Reshaping a minibinder against ribosomal protein uS17

A phenylalanine on one of the target's β-strands is the only aromatic residue at this binding site. Around it lie polar and aliphatic strand residues and a lysine-bearing tail. The target is bacterial uS17, a protein of the small ribosomal subunit, and the binder is an 88-residue minibinder.

Target sequence: MAQKPITISSITKEGTVVSTKMDKTIIVQIDRKLQHPIYRKTMKHSKRFKAHDEKNRCKLGDFVEISQCRPISKEKSWIVTQVIAAKKTI

Starting binder: PDLWFIVLESKRTKKWYLITATESRRLAERAARRLNENYEGDVRFFAVRAKDEEEVRRIAESEGYIFKALGPGSLGIPYEIAMEVLNQ

Predicted complex (target, then binder):
């Protein structure tokens, strides 16, 4: 009997969807550390995370919340929990 | 001297996300309006008068929101739109 696989933790991150090319998988860009956007500093460090999007709801440029879960695959241990702000399509 | 902070408020996450700030109330309010025209969801963008980010955090917490200051890469297009307005 297959075990129920996905446990979602309270650990969350927010970022921008930069790729939706893969089925049920997005890539989210997240700055490694909080920055002060007021000072407009360059040379910041960002990281990309693979996150699961079961219903393929996310679009490029959406601002999303992802939550850590048990690894769905070797590279994918995040799941999209919310689309915080969806860019209006024309 | 006070600044005008442009904030994204999400009722779903119960968070305020700081986008950027400017000395101009007019430009900050214009940026917020432009952002509201470009985004949908249980969100709104608005300008907050404050001395610094810490005061914005206290205001957010007093209204029951968690304050997050994210970098431009995490914010993405909302940050780019705000900067376009502020640089005009």
């Amino acid at each position: 009997m297959a075990q129920k696989p996905i446990t979602i933790s309270s650990i969350t991150k927010e970022g921008t969807v930069v790729s939706t090319k893969m089925d049920k998988t997005i890539i989210v860009q997240i700055d490694r550390k909080l920055q002060h956007p007021i000072y407009r500093k360059t040379m910041k460090h960002s990281k990309r995370f693979k996150a699961h999007d079961e219903k393929n709801r996310c679009k490029l440029g959406d601002f999303v919340e992802i939550s850590q879960c048990r690894p769905i695959s070797k590279e994918k241990s995040w799941i999209v929990t919310q689309v915080i702000a969806a860019k209006k399509t024309i | 001297p006070d600044l005008w902070f442009i904030v994204l408020e999400s009722k779903r996450t119960k968070k305020w996300y700081l986008i950027t700030a400017t000395e101009s109330r007019r430009l900050a309010e214009r940026a917020a309006r432009r952002l509201n025209e470009n985004y949908e969801g249980d969100v709104r963008f608005f300008a907050v008068r404050a001395k610094d980010e810490e005061e914005v955090r206290r205001i957010a917490e007093s209204e029951g929101y968690i304050f997050k200051a994210l970098g431009p890469g995490s914010l993405g297009i909302p940050y780019e739109i705000a900067m376009e307005v502020l640089n005009q």

Every structure and binding outcome here is a computed prediction, with no experiment behind it. Each step makes one or two replacements in the best design so far, called the incumbent, and compares the result with it.

Step 1. The predicted effect of F5W on binding is essentially nil. F5, in the binder's first strand, only grazes target I38, and the larger tryptophan finds no lasting partner. Binder Y39 gains a hydrogen bond to the backbone of target G61, without a clear benefit. Extra aromatic surface seems to add little when it does not settle against the target, and the starting design remains the incumbent.

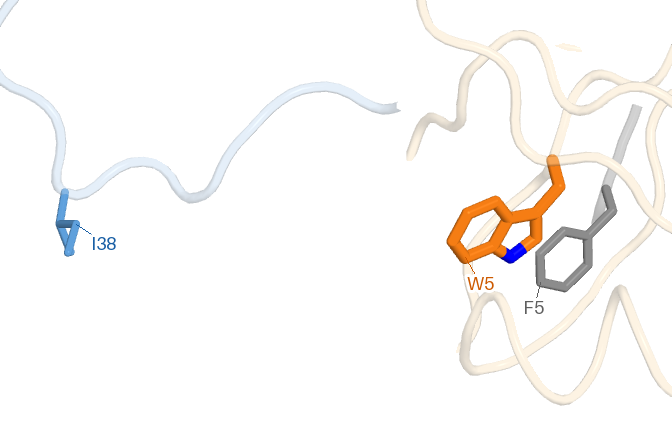
F5W beside target I38, with the old side chain in gray, the new one in orange and target residues in blue. Only one of the repeated predictions is pictured each time, with dashes for its possible hydrogen bonds; some don't hold up in repeat predictions, and the text doesn't count them.

Step 2. With E9K, the binder is predicted to bind about as readily as before. The replacement reverses a charge in the first strand, but neither glutamate nor lysine keeps in touch with the target there. Binder L18 and A21 lose their packing against target P37 and I38 at no evident cost, which suggests that this patch is peripheral. E9 stays.

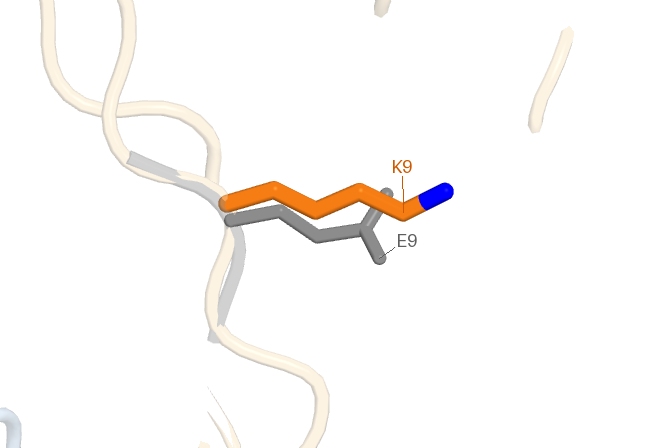
E9K, with no target residue near enough to be drawn.

Step 3. According to the prediction, G73A makes the binder better at holding the target. G73 sits in the loop after the binder's fourth strand, where its backbone hydrogen-bonds to target D31. Alanine keeps that bond and adds packing against target Q29 and D31. Next door, binder S74 gains a hydrogen bond to D31, while the Y39 bond to target G61 appears again and the contacts with target P37 and I38 drop away. The methyl group probably fills a small gap, and it may also steady the loop, since alanine allows fewer backbone conformations than glycine. G73A is carried forward.

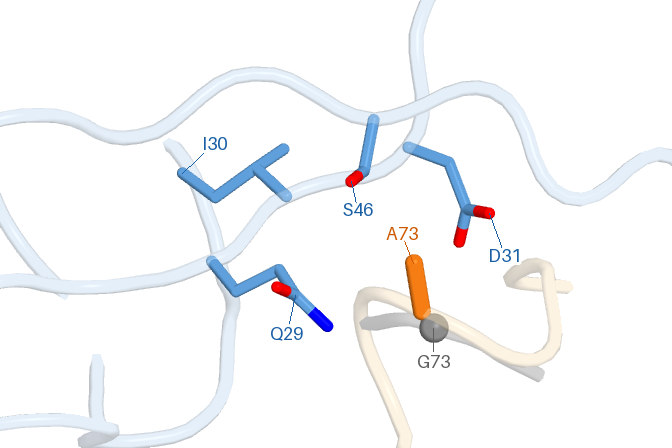
G73A with target Q29, I30, D31 and S46.

Step 4. For the V43W variant, we would expect weaker binding than the incumbent's. V43, in the binder's third strand, rests against target I84 and A85, and tryptophan extends that contact to A86. However, binder R12 loses its hydrogen bond to the backbone of target V83, N38 its bond to target K87, and Y39 its bond to target G61. The bulky ring may wedge the surfaces apart, costing more in polar contacts than it earns in packing. Valine is retained.

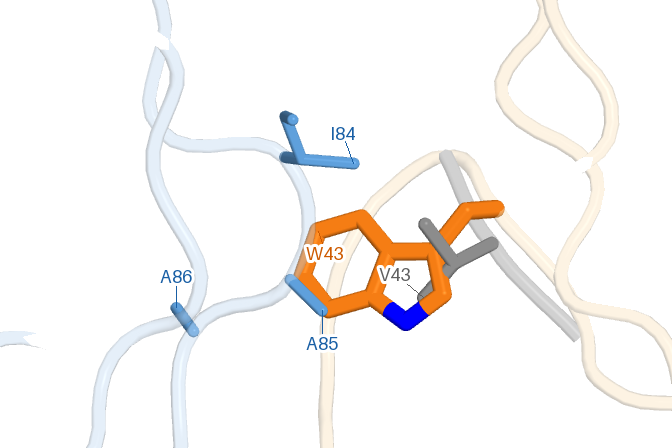
V43W with target I84, A85 and A86.

Step 5. If N38K and I77D are tested together, the variant should come out level with the incumbent. At the end of the binder's first helix, lysine gives up the hydrogen bond from N38 to target K87 but keeps the backbone pairing with target K88. In the third helix, aspartate lies against K87 as isoleucine did and adds a salt bridge to it. The Y39 bond to target G61 and some packing by binder V43 and A73 also disappear. Gains and losses may cancel, or each may be minor; the pair cannot tell us which. Neither replacement is adopted.

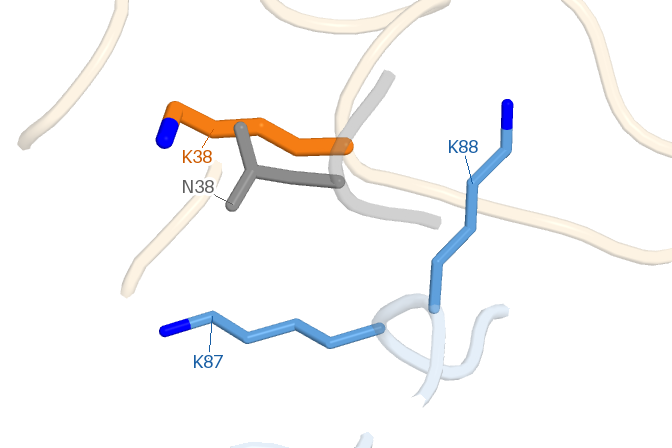
N38K with target K87 and K88.

Step 6. Consider S74D, which is predicted to hurt binding severely. Binder S74 lies in the same loop as A73 and forms a web of hydrogen bonds with target T16 and D31, using both its backbone and its hydroxyl. With aspartate, the model finds no reliable way to place the binder on the target. A likely explanation is that a small hydrogen-bond donor gives way to a larger, negatively charged group beside the acidic D31. Serine stays.

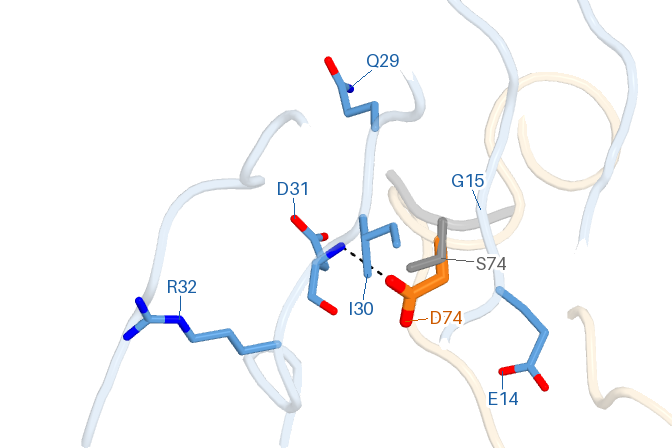
S74D with target E14, G15, Q29, I30, D31 and R32.

Step 7. The computed effect of G71K on binding is strongly unfavorable. The backbone of G71, earlier in that loop, hydrogen-bonds to target D31. Lysine might seem a natural partner for an aspartate, yet it makes no persistent contact with the target. Binder A73 also loses its packing against Q29 and its bond to D31, and binder T13 leaves target I84. The loop may need a backbone shape that glycine adopts easily, or may lack room for a long side chain. The incumbent stands.

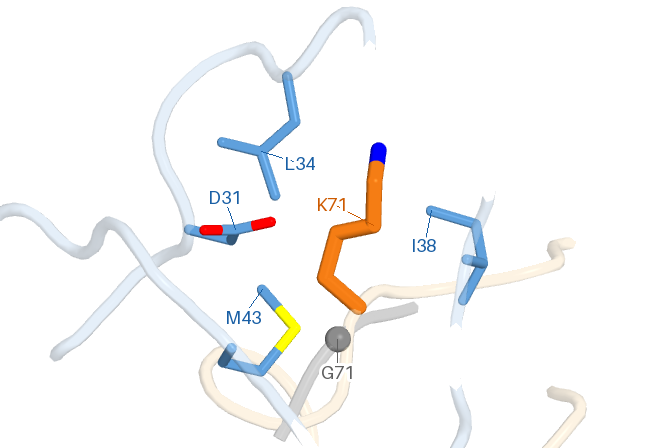
G71K with target D31, L34, I38 and M43.

Step 8. With T13L and L75M, the binder is predicted to bind the target more readily. In the loop between the binder's first two strands, T13 touches target I84, whereas leucine covers both I84 and Q82. At binder position 75, methionine preserves the backbone hydrogen bond to target T16 and also reaches the ring of target F63, which suits its flexible, nonpolar chain. Binder R12 switches from packing to hydrogen bonding with target Q82, and binder Y17 and L70 gain contacts with target E14. The G71 bond to target D31 and the V43 contact with target I84 are lost. Both replacements plausibly bury more nonpolar surface, but their contributions cannot be separated. Both enter the incumbent.

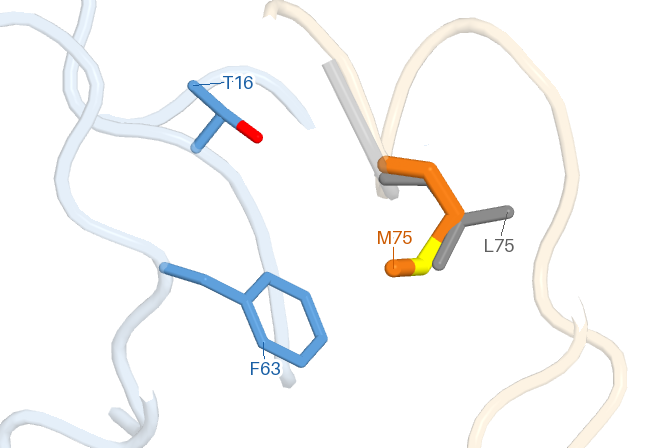
L75M with target T16 and F63.

Step 9. According to the prediction, R12K with M75Q makes the binder much worse at holding the target. Lysine keeps the hydrogen bond to target Q82 but loses the one that arginine, with its branched head, makes to the backbone of target V83. Glutamine keeps the backbone bond to target T16 but no longer packs against target F63. Binder Y17 also loses its bond to target E14, and binder A73 lets go of target Q29. A polar amide may be a poor neighbor for the phenyl ring, though either replacement could account for the decline. R12 and M75 remain.

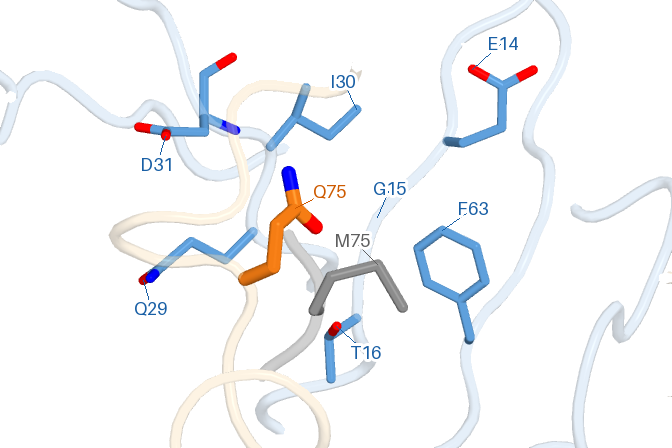
M75Q with target E14, G15, T16, Q29, I30, D31 and F63.

Step 10. For the Y39W variant, we would expect binding on par with the incumbent's. Y39, in the loop after the binder's first helix, lies across target A85, A86 and K87 and hydrogen-bonds to the backbone of target G61. Tryptophan covers the same stretch without that bond. Binder N38 loses its bond to target K87, and binder A73 its contacts with target Q29. The preserved ring packing appears to be enough, but the larger ring brings no advantage, so tyrosine is kept.

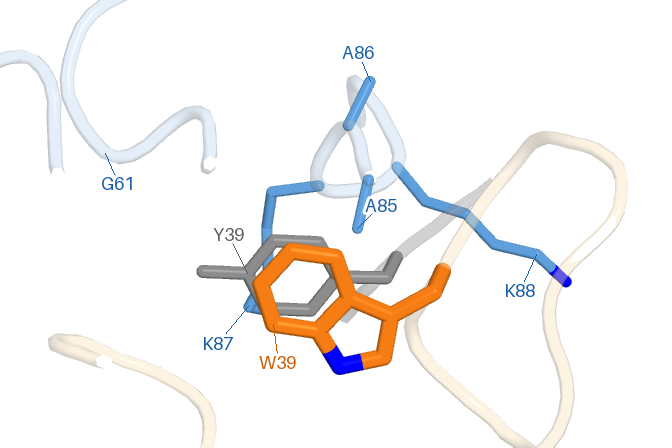
Y39W with target G61, A85, A86, K87 and K88.

Step 11. If L8E is tested, it should come out far behind the incumbent. L8, in the binder's first strand, packs against target F63, and with glutamate no credible binding arrangement emerges. Burying a carboxylate against a phenyl ring means stripping away its water without offering it a polar partner. That probably explains the result, although the charge could also unsettle the binder's own fold. Leucine stays.

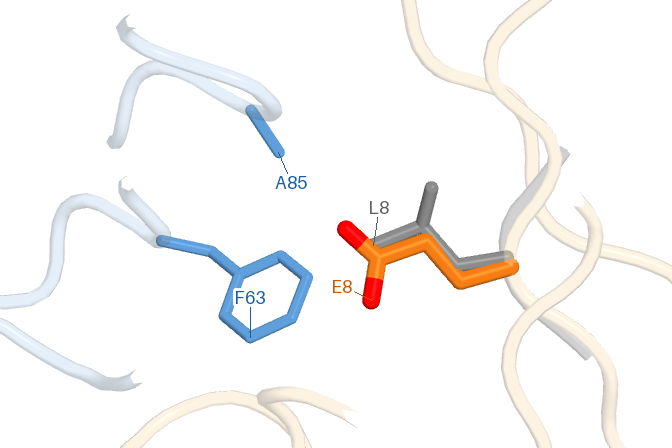
L8E, laid onto the earlier design's pose, with target F63 and A85.

Step 12. Consider P78I, which is predicted to help binding. P78, in the binder's third helix, has no regular contact with the target. Isoleucine reaches target F63, joining binder L8, Y17, L70 and M75 around the ring, while neighboring I77 gives up its packing against target K87. The gain most likely comes from enclosing the phenylalanine more fully in nonpolar side chains. P78I is carried forward.

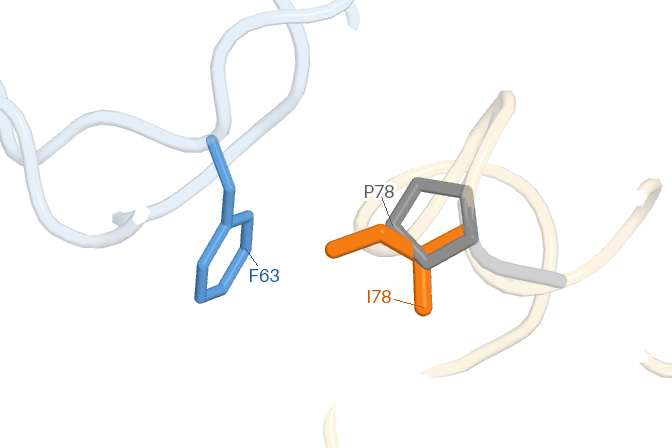
P78I with target F63.

Step 13. The predicted effect of I81F on binding is unfavorable. I81, further along the third helix, only brushes target K87, and phenylalanine makes no sustained contact. Binder E37 gains a backbone hydrogen bond to target K88, but binder N38, Y39 and V43 lose contacts with target K87, G61 and A85, respectively. The effect seems indirect, perhaps because the ring shifts the binder residues that hold the target's tail. Isoleucine is retained.

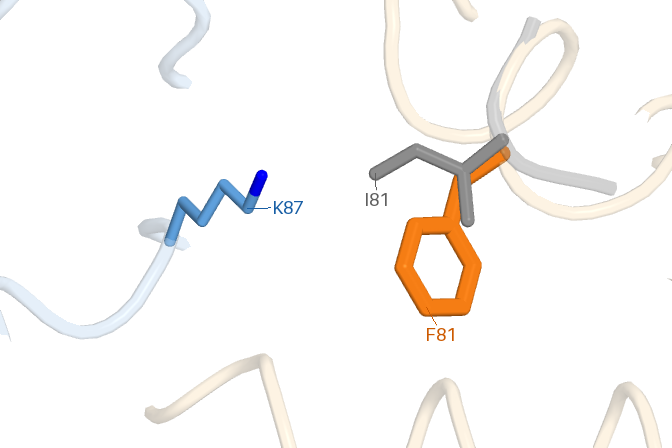
I81F with target K87.

Step 14. With S74L, the binder is predicted to bind far less readily. Leucine keeps a backbone hydrogen bond to target T16 and packs against target I30 and D31, but the rest of the serine's network is gone. Binder A73 loses its packing against target Q29 and its bond to D31, and binder K68 stops packing against target E14. Since uncharged leucine fares badly as well as aspartate, charge cannot be the whole explanation at this position. Serine's small size and hydroxyl seem to be what fit, and the incumbent is unchanged.

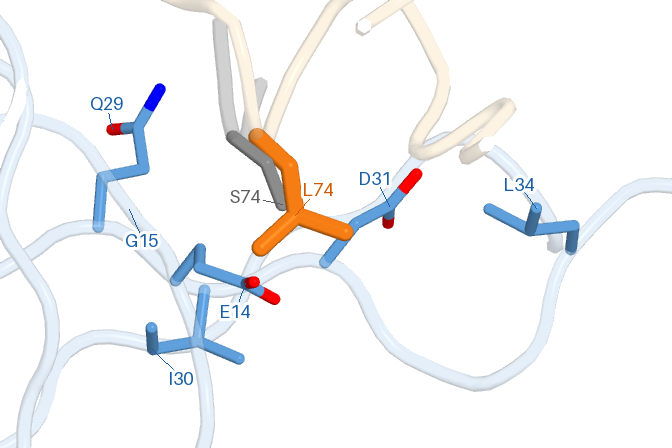
S74L with target E14, G15, Q29, I30, D31 and L34.

Step 15. According to the prediction, S74V with I78P leaves the binder much worse at holding the target. Valine makes none of the serine's hydrogen bonds and merely skims target E14, G15, T16, I30 and F63. The restored proline gives up the packing against F63 and only grazes T16. Binder I77 moves against T16, while binder Y17 and K68 lose contacts with E14 and binder L70 leaves F63. Undoing step 12 presumably costs something, and the other replacements of S74 suggest that valine does too, but this variant cannot divide the loss. Neither replacement is kept.

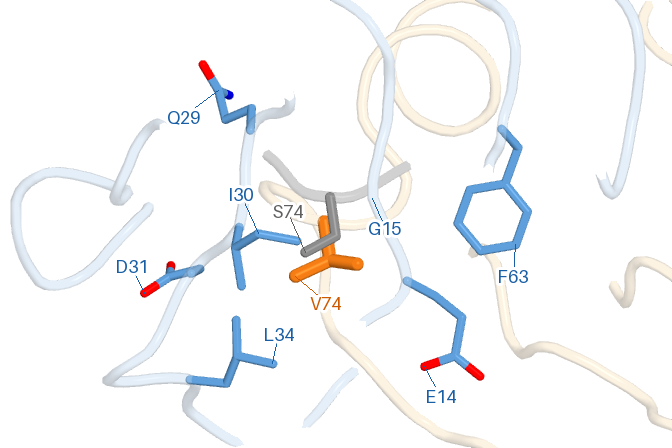
S74V with target E14, G15, Q29, I30, D31, L34 and F63.

Step 16. For the Y39F variant, we would expect binding similar to the incumbent's. Removing the hydroxyl removes the hydrogen bond to target G61, while the ring still lies across target A85, A86 and K87. Binder G71 regains its bond to target D31 and binder I77 its contact with target K87, whereas binder A73 loses its bond to target Q29. As with tryptophan, the result suggests that the bond to G61 is dispensable when an aromatic ring remains. Y39 stays.

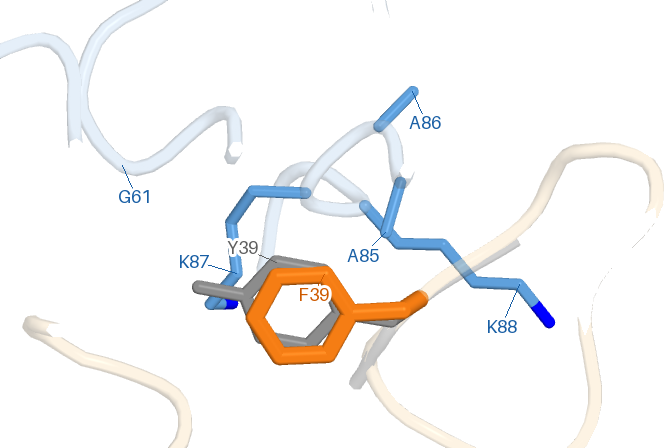
Y39F with target G61, A85, A86, K87 and K88.

The best design is the incumbent from step 12, carrying T13L, G73A, L75M and P78I. It is predicted to bind far better than the starting design, and its interface is modelled with confidence.

Final binder: PDLWFIVLESKRLKKWYLITATESRRLAERAARRLNENYEGDVRFFAVRAKDEEEVRRIAESEGYIFKALGPASMGIIYEIAMEVLNQ

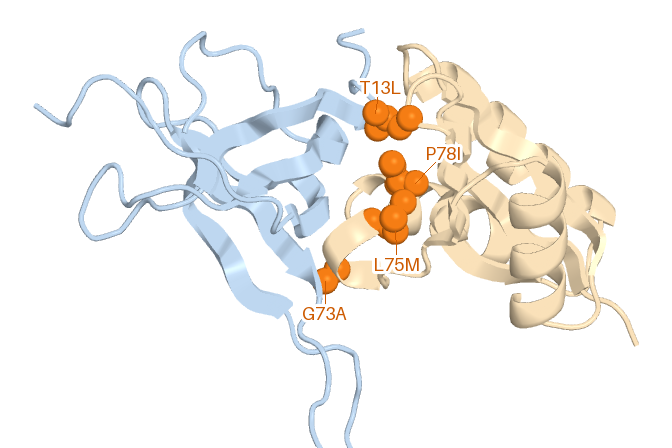
The whole final complex, with the target in pale blue, the binder in pale orange and the side chains that differ from the start as orange spheres.

What does this target want from a binder? The predictions favor a nonpolar enclosure for target F63, supplied by binder L8, Y17, L70, M75 and I78. They also favor a close-fitting loop against target T16, Q29 and D31, with glycine at binder position 71, alanine at 73 and, above all, serine at 74.

Along the target's last strand and tail, the favored design places R12 and L13 by target Q82 and I84, a compact valine at binder position 43, and an aromatic ring at 39, where tyrosine, phenylalanine and tryptophan perform alike. Binder N38 and E40 pair with the tail's backbone, and binder K15 and K68 form salt bridges with target E14, although those bridges were never tested directly.

The predictions argue against burying a charge beside target F63, putting lysine at binder position 71, exchanging S74 for an acidic or nonpolar residue, combining R12K with M75Q, and adding large rings at binder positions 43 or 81. Modest nonpolar additions that leave the loop's central hydrogen bonds intact fare best.